Interviewer: The target is a GTP cyclohydrolase I family protein from Piscirickettsia salmonis: MNSAIVAHKNILPYHNHEINHSHILQALNVNQSFKLNISLENLTLISLSAKDNIEYTANIFIEYVPNNLLLEIFSLKNYIEAFKSSSTYLEQVIDIIYKDIQQTIKPNTLKVTLKRNCKADFPVTLTINSSDQ

The starting minibinder is: DEEEDQKLFNEILNLLQELYLKSLTEGSGEYGASELEVIKEVNELASEIENPETKEFAREIIRFMAKKFGERGEEIAAAE

Every structure and binding outcome here is computed, and none is measured.

What does Gln17Phe/Tyr20Phe/Phe69Leu in the binder do to affinity?

Designer: It reduces predicted affinity. In the parent, meaning the best design so far, binder Gln17 hydrogen-bonds to the backbone of target Ile73, Tyr20 bonds to target Asn78, and Phe69 rests on target Phe74. The variant removes those polar groups and shrinks residue 69. It has no reliable placement, and the mutations share the blame.

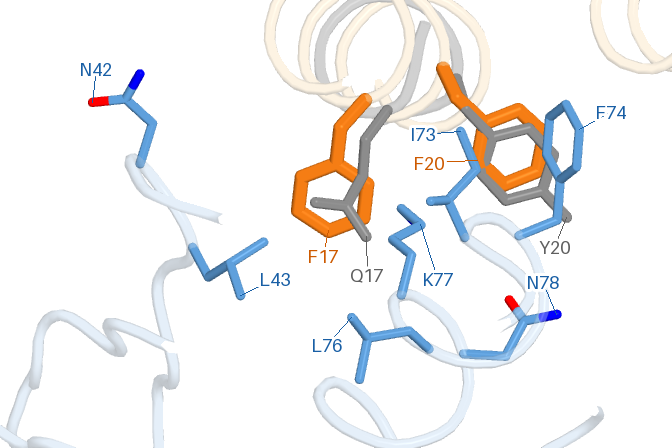
Gln17Phe/Tyr20Phe near target Ile73, Phe74 and Asn78, with old side chains gray, new ones orange and target residues blue. Throughout, dashed lines are the polar contacts of just the one model drawn; the discussion ignores those that don't recur across predictions.

Interviewer: Is Leu13Ala/Glu53Met/Phe69Leu favourable or unfavourable for binding?

Designer: Unfavourable, by prediction. The parent's Leu13 sits against target Ile38, Leu40 and Ile73, while its Glu53 only grazes the target. Alanine may leave that hydrophobic patch poorly covered, but the Phe69 ring goes too, and no clear complex emerges.

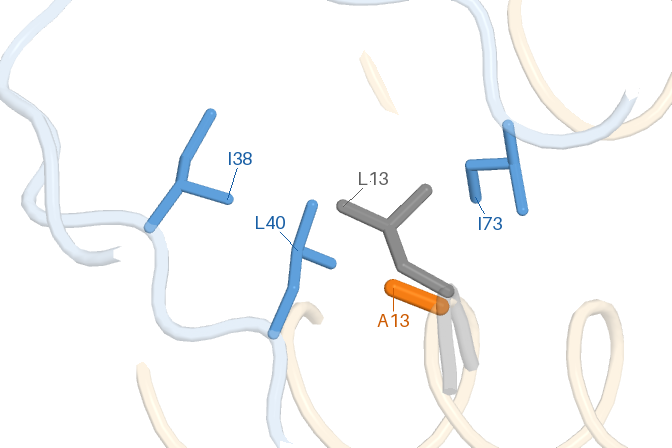
Leu13Ala beside target Ile38, Leu40 and Ile73.

Interviewer: Is binding preserved in the Asn14Gln variant?

Designer: No, predicted binding is reduced. Binder Asn14 hydrogen-bonds to the backbone of target Ser39 and Glu41. Glutamine keeps the amide but adds a methylene, and the binder's position becomes uncertain, which suggests that reach matters here.

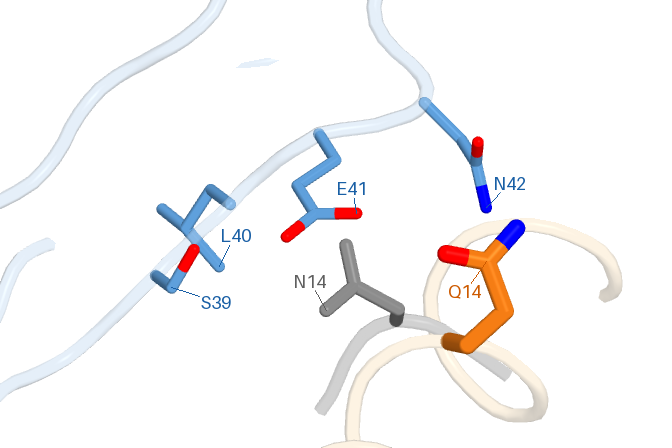
Asn14Gln, overlaid on the parent's pose, near target Ser39 and Glu41.

Interviewer: What does Asn10His/Tyr20Phe/Met65Ile do to the strength of the complex?

Designer: It weakens the modelled complex. The parent's Asn10 bonds to the backbone of target Asn37 and Ser39, and its Met65 lies across target Glu72, Ile73 and Phe74. A ring and a branched side chain may fit these places poorly, though Tyr20 also loses its hydroxyl. The new contacts are unresolved.

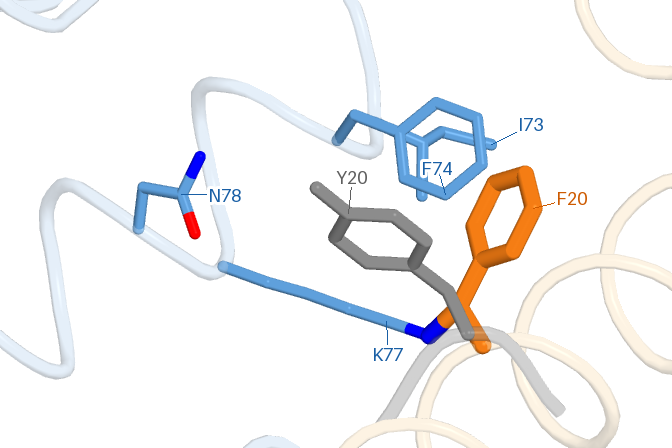
Tyr20Phe beside target Phe74, Lys77 and Asn78.

Interviewer: With Gln6Arg/Leu13Ile/Lys68Leu, is binding increased, decreased or unchanged?

Designer: Decreased, in the prediction. Binder Gln6 bonds to the backbone of target Asn37, Leu13 covers the hydrophobic patch, and Lys68 leans on target Phe74. All three change shape, and without a dependable arrangement I cannot say which matters.

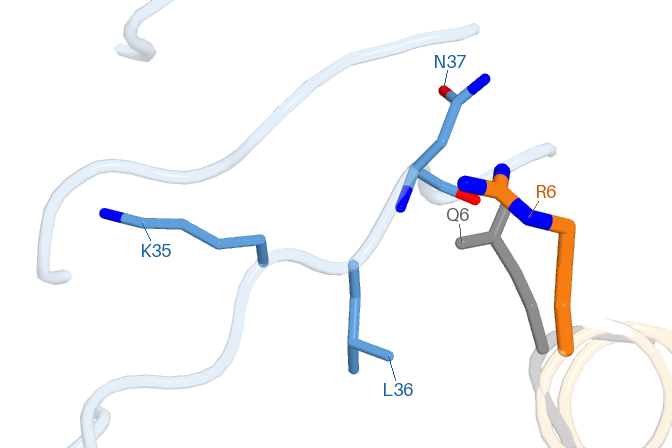
Gln6Arg, overlaid on the parent's pose, near target Lys35, Leu36 and Asn37.

Interviewer: How does Gln17Ile/Phe57Ala/Phe64Asn affect affinity?

Designer: It lowers computed affinity. The parent's Phe57 nestles against target Val30, Phe34 and Leu70, and its Phe64 against target Leu28. Losing those rings plausibly explains why the variant finds no settled position. It says little about Gln17Ile alone.

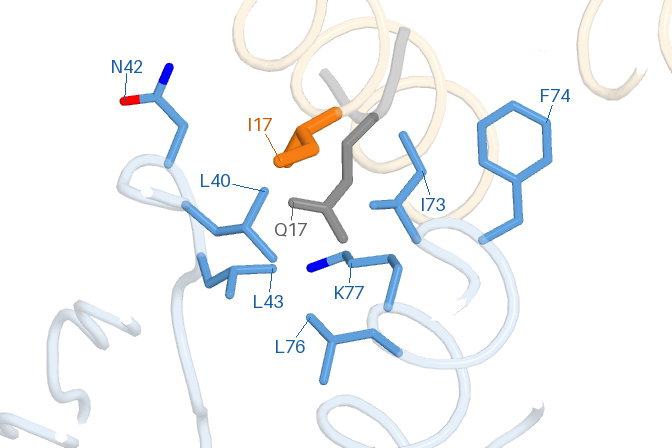
Gln17Ile, overlaid on the parent's pose, near target Leu40, Leu43 and Ile73.

Interviewer: Is Glu18Leu/Phe69Tyr favourable or unfavourable?

Designer: It is predicted to be unfavourable. Binder Glu18 only brushes target Asn42, and Phe69 meets target Phe74. One mutation removes a charge and the other adds a hydroxyl, but these modest contacts do not explain the loss of a well-defined complex.

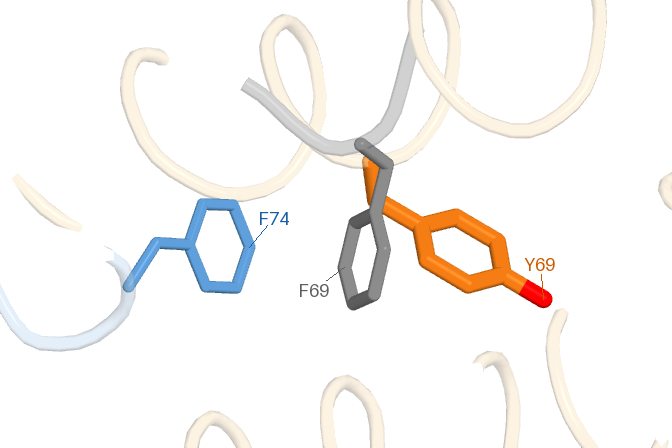
Phe69Tyr beside target Phe74.

Interviewer: Does Tyr20Leu/Phe64Asn preserve binding?

Designer: No, modelled binding falls. The parent's Tyr20 lies against target Phe74 and Lys77, and its Phe64 covers target Leu28. Smaller, non-aromatic replacements may bury less surface, although their own contacts cannot be trusted.

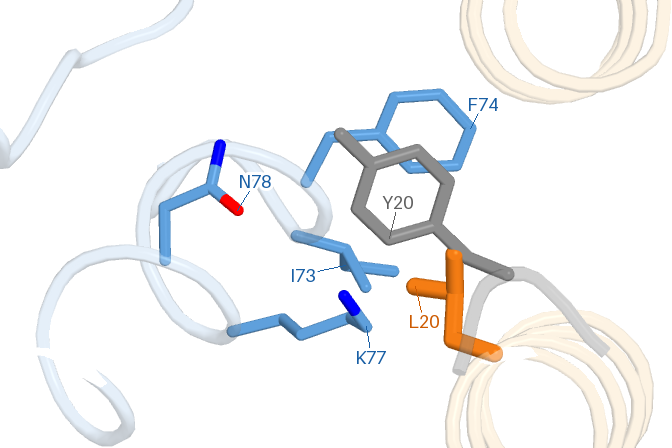
Tyr20Leu near target Phe74, Lys77 and Asn78.

Interviewer: What happens to the strength of the complex with Tyr20Phe/Glu37Ala/Met65Arg?

Designer: It is expected to weaken. Binder Glu37 has no lasting target contact, so suspicion falls on the lost Tyr20 hydroxyl or on a bulky, charged arginine beside target Ile73 and Phe74. No reliable structure emerges to separate them.

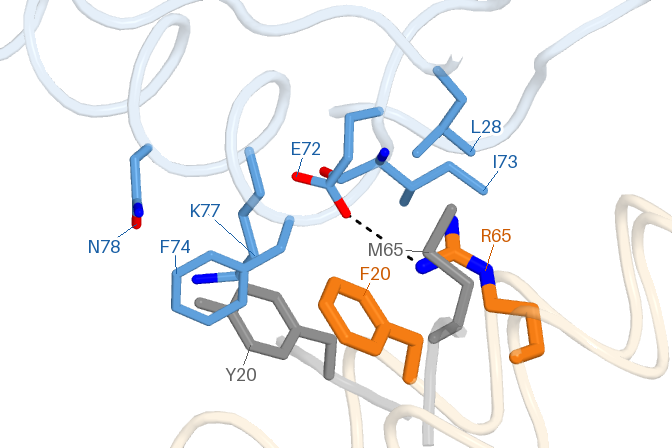
Tyr20Phe/Met65Arg near target Glu72, Ile73, Phe74 and Asn78.

Interviewer: How would you classify the effect of Gln6Asp/Lys68Leu on binding?

Designer: As a predicted decrease, with the binder's placement uncertain. Aspartate may be too short to reach the backbone of target Asn37 as glutamine does, but replacing the lysine on target Phe74 could also be responsible.

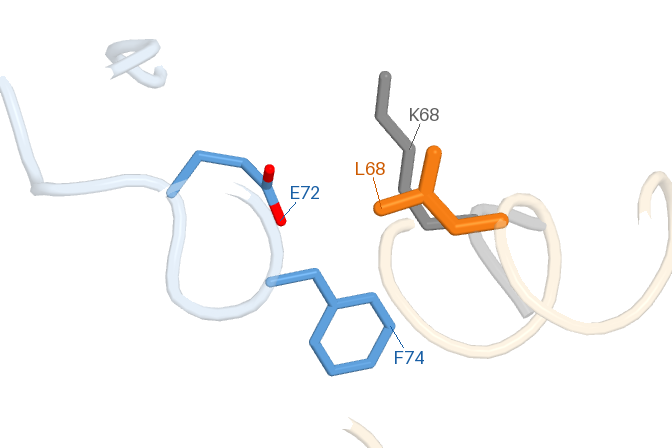
Lys68Leu, overlaid on the parent's pose, near target Glu72 and Phe74.

Interviewer: What does Asn14Val/Gln17Tyr/Tyr20Phe do to affinity?

Designer: It reduces expected affinity and leaves no convincing complex. Valine cannot reproduce the side-chain bonds from binder Asn14 to target Ser39 and Glu41. That is a plausible cause, alongside the extra bulk at binder position 17 and the missing hydroxyl at 20.

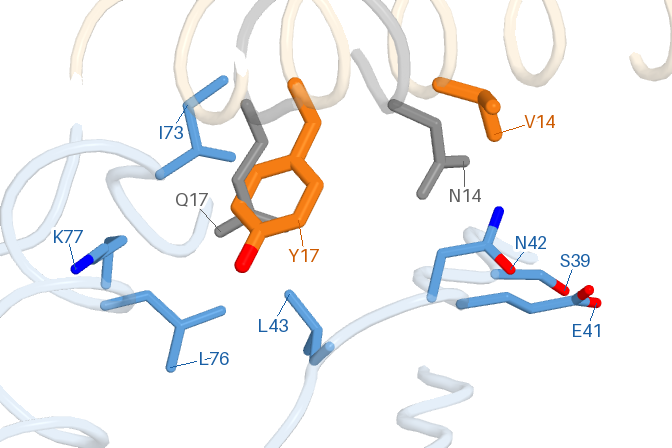
Asn14Val/Gln17Tyr near target Ser39, Glu41, Leu43 and Ile73.

Interviewer: Is Asn10Tyr favourable or unfavourable for binding?

Designer: Unfavourable, as modelled. Binder Asn10 sits close along target Asn37, Ile38 and Ser39, bonding to the backbone. A large ring probably cannot fit that spacing, and the variant has no clear docking position. The starting design remains the parent.

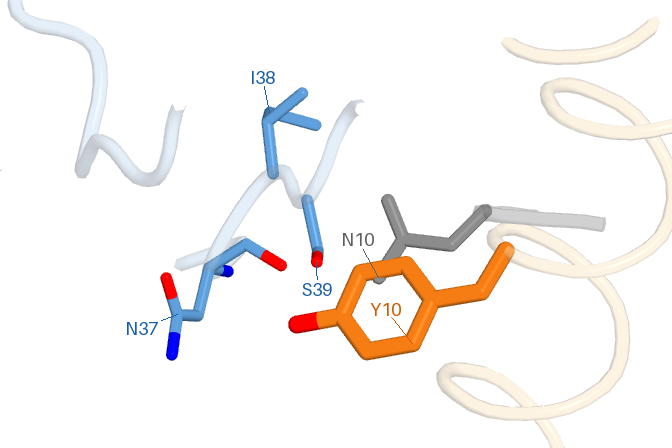
Asn10Tyr, overlaid on the parent's pose, near target Asn37, Ile38 and Ser39.

Interviewer: Is binding preserved with Gln6Glu?

Designer: Preserved and improved, in the prediction. Binder Glu6 keeps the contact and backbone hydrogen bond with target Asn37 and now also touches target Leu36. Glutamate matches glutamine's length, which probably preserves the geometry, though the contacts show no specific role for its charge. This variant becomes the parent.

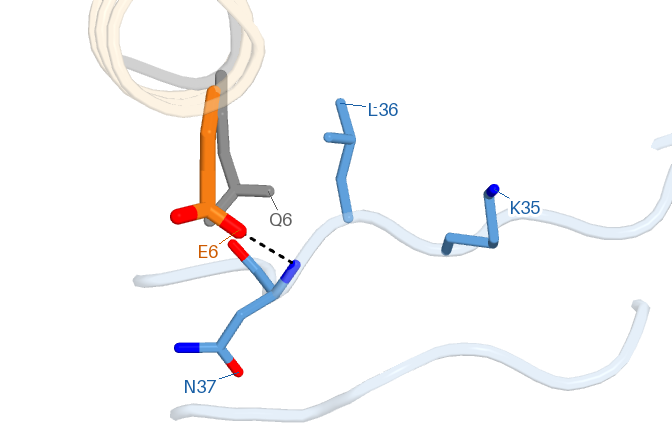
Gln6Glu beside target Lys35, Leu36 and Asn37.

Interviewer: What does Asn10Ser/Gln17Ile/Leu21Lys do to the strength of the complex?

Designer: It strengthens the predicted complex. Binder Ser10 keeps the backbone bond to target Ser39 but gives up Asn37. Ile17 loses glutamine's bond to target Ile73, yet extends its packing from target Leu43 and Ile73 to Leu40 and Asn42, and its backbone bonds to target Lys77. Lys21 loses leucine's contact with that lysine and has no steady partner.

Elsewhere, binder Asn14 gains target Leu40, Leu16 gains target Ile73, and Leu13 loses target Ile38. Better hydrophobic coverage may outweigh the losses, but no mutation is isolated. All three carry forward.

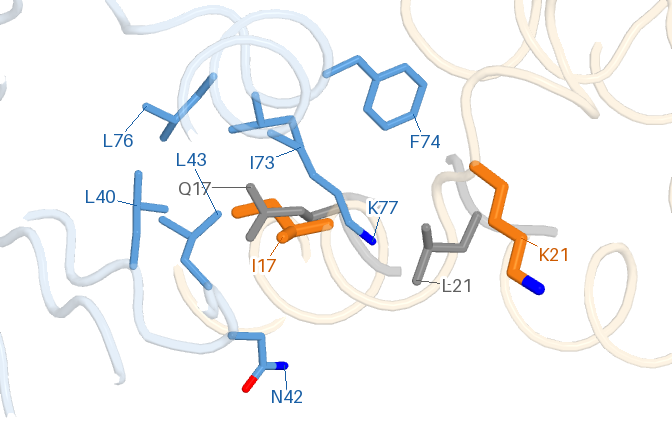
Gln17Ile/Leu21Lys near target Leu40, Asn42, Leu43, Ile73 and Lys77.

Interviewer: Does Glu6Asn/Asn14Leu/Tyr20Phe leave binding increased, decreased or unchanged?

Designer: Greatly decreased, by prediction. Binder residue 6 shortens beside target Asn37, residue 14 loses the amide that bonds to target Ser39 and Glu41, and residue 20 loses the hydroxyl that bonds to target Asn78. Disturbing these polar anchors together may be why no settled complex appears.

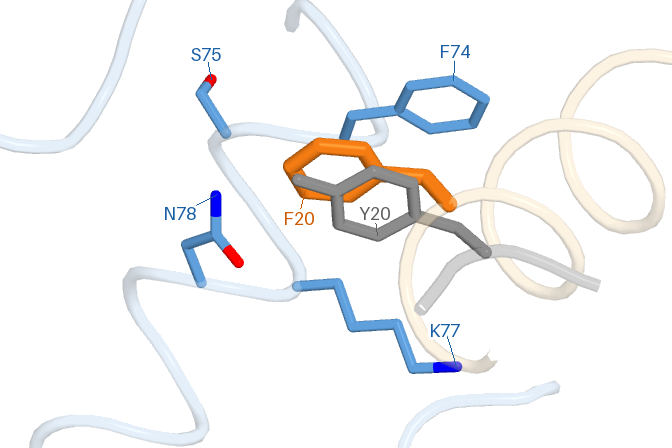
Tyr20Phe, overlaid on the parent's pose, near target Phe74, Lys77 and Asn78.

Interviewer: What does Leu16Phe/Met65Gln do to affinity?

Designer: It raises predicted affinity greatly. Binder Gln65 stays against target Ile73, loses Phe74, and hydrogen-bonds to Glu72, which methionine merely touches. Phe16 only skims target Ile73, where leucine sits more firmly. Binder Asn14 and Glu18 gain contacts with target Asn42, including a bond from Asn14 to its backbone, while Tyr20 lets go of target Asn78 and Phe69 of target Phe74.

An amide is a natural partner for a carboxylate, so the new bond may contribute, but the credit belongs to the pair. Both join the parent.

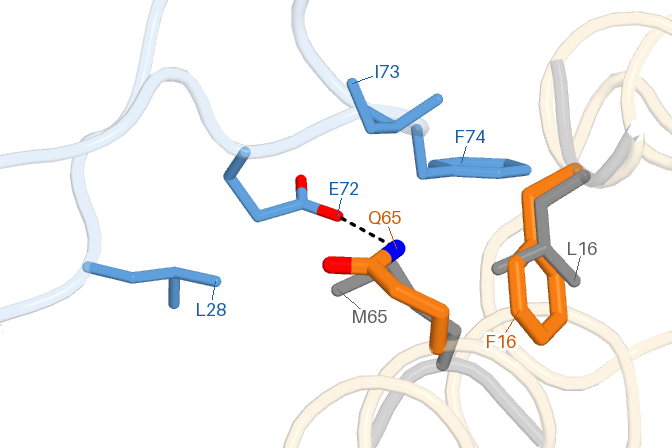
Leu16Phe/Met65Gln near target Glu72, Ile73 and Phe74.

Interviewer: Is Glu6Leu/Leu13Phe/Leu24Met favourable or unfavourable?

Designer: Strongly unfavourable in the model, with no dependable placement. Leucine at binder position 6 cannot make the side-chain bond to target Asn37, and phenylalanine at 13 may crowd target Leu40 and Ile73. The parent's Leu24 makes only glancing contact, so it seems a less likely cause.

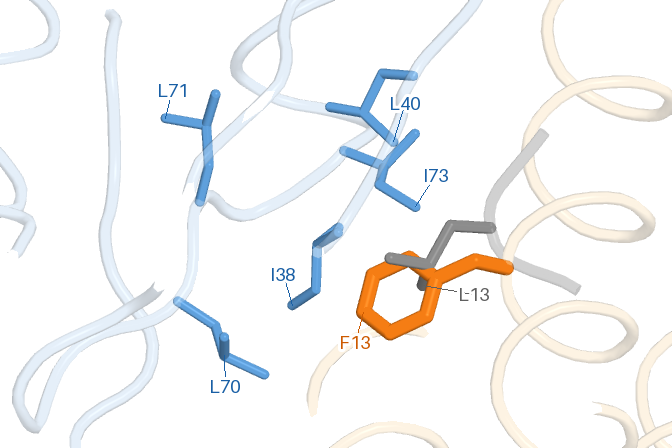
Leu13Phe near target Ile38, Leu40 and Ile73.

Interviewer: Is binding preserved in the Lys21His variant?

Designer: No, predicted binding drops sharply. In the current parent, Lys21 reaches the backbone of target Asn42. Histidine instead rests against target Lys77 and bonds to it, while binder Asn14 and Glu18 lose their recently gained Asn42 contacts. I infer that this network is worth more than the new bond. Lysine stays.

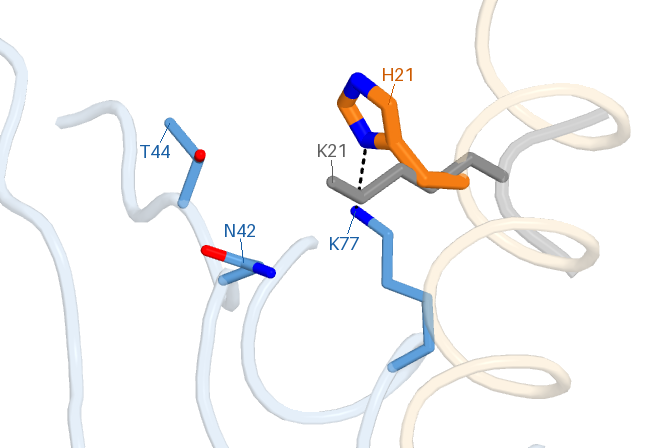
Lys21His near target Asn42, Thr44 and Lys77.

Interviewer: Which design comes out best overall?

Designer: The one carrying Gln6Glu/Asn10Ser/Leu16Phe/Gln17Ile/Leu21Lys/Met65Gln, which has a confidently modelled interface and is predicted to bind far better than the start: DEEEDEKLFSEILNLFIELYKKSLTEGSGEYGASELEVIKEVNELASEIENPETKEFAREIIRFQAKKFGERGEEIAAAE

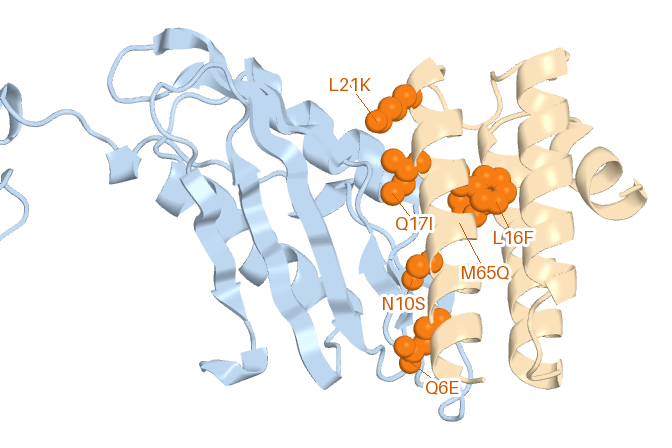
The final complex, with the target pale blue, the binder pale orange and side chains that differ from the start as orange spheres.

Interviewer: What does this target want from a binder?

Designer: The predictions favour polar side chains of suitable length along the target's backbone from Asn37 to Asn42. The binder's first helix offers Glu6 to Asn37, a small Ser10 to Ser39, and Asn14 to Ser39, Glu41 and Asn42, with Glu18 and Lys21 also converging on target Asn42.

They also favour hydrophobic cover alongside: aliphatic Leu13 and Ile17 over target Leu40 and Ile73, aromatic Phe9 and Phe57 over target Phe34 and Leu70, Phe64 on target Leu28, and Tyr20 against target Phe74 and Lys77. Binder Gln65 supplies a hydrogen-bond donor for target Glu72. Several of these preferences rest on contacts or grouped mutations alone.

The clearest things to avoid, from single mutations, are tyrosine at binder position 10, the longer glutamine at 14 and histidine at 21. Every variant replacing Leu13 or Tyr20 is also predicted to be worse, though always with other mutations present.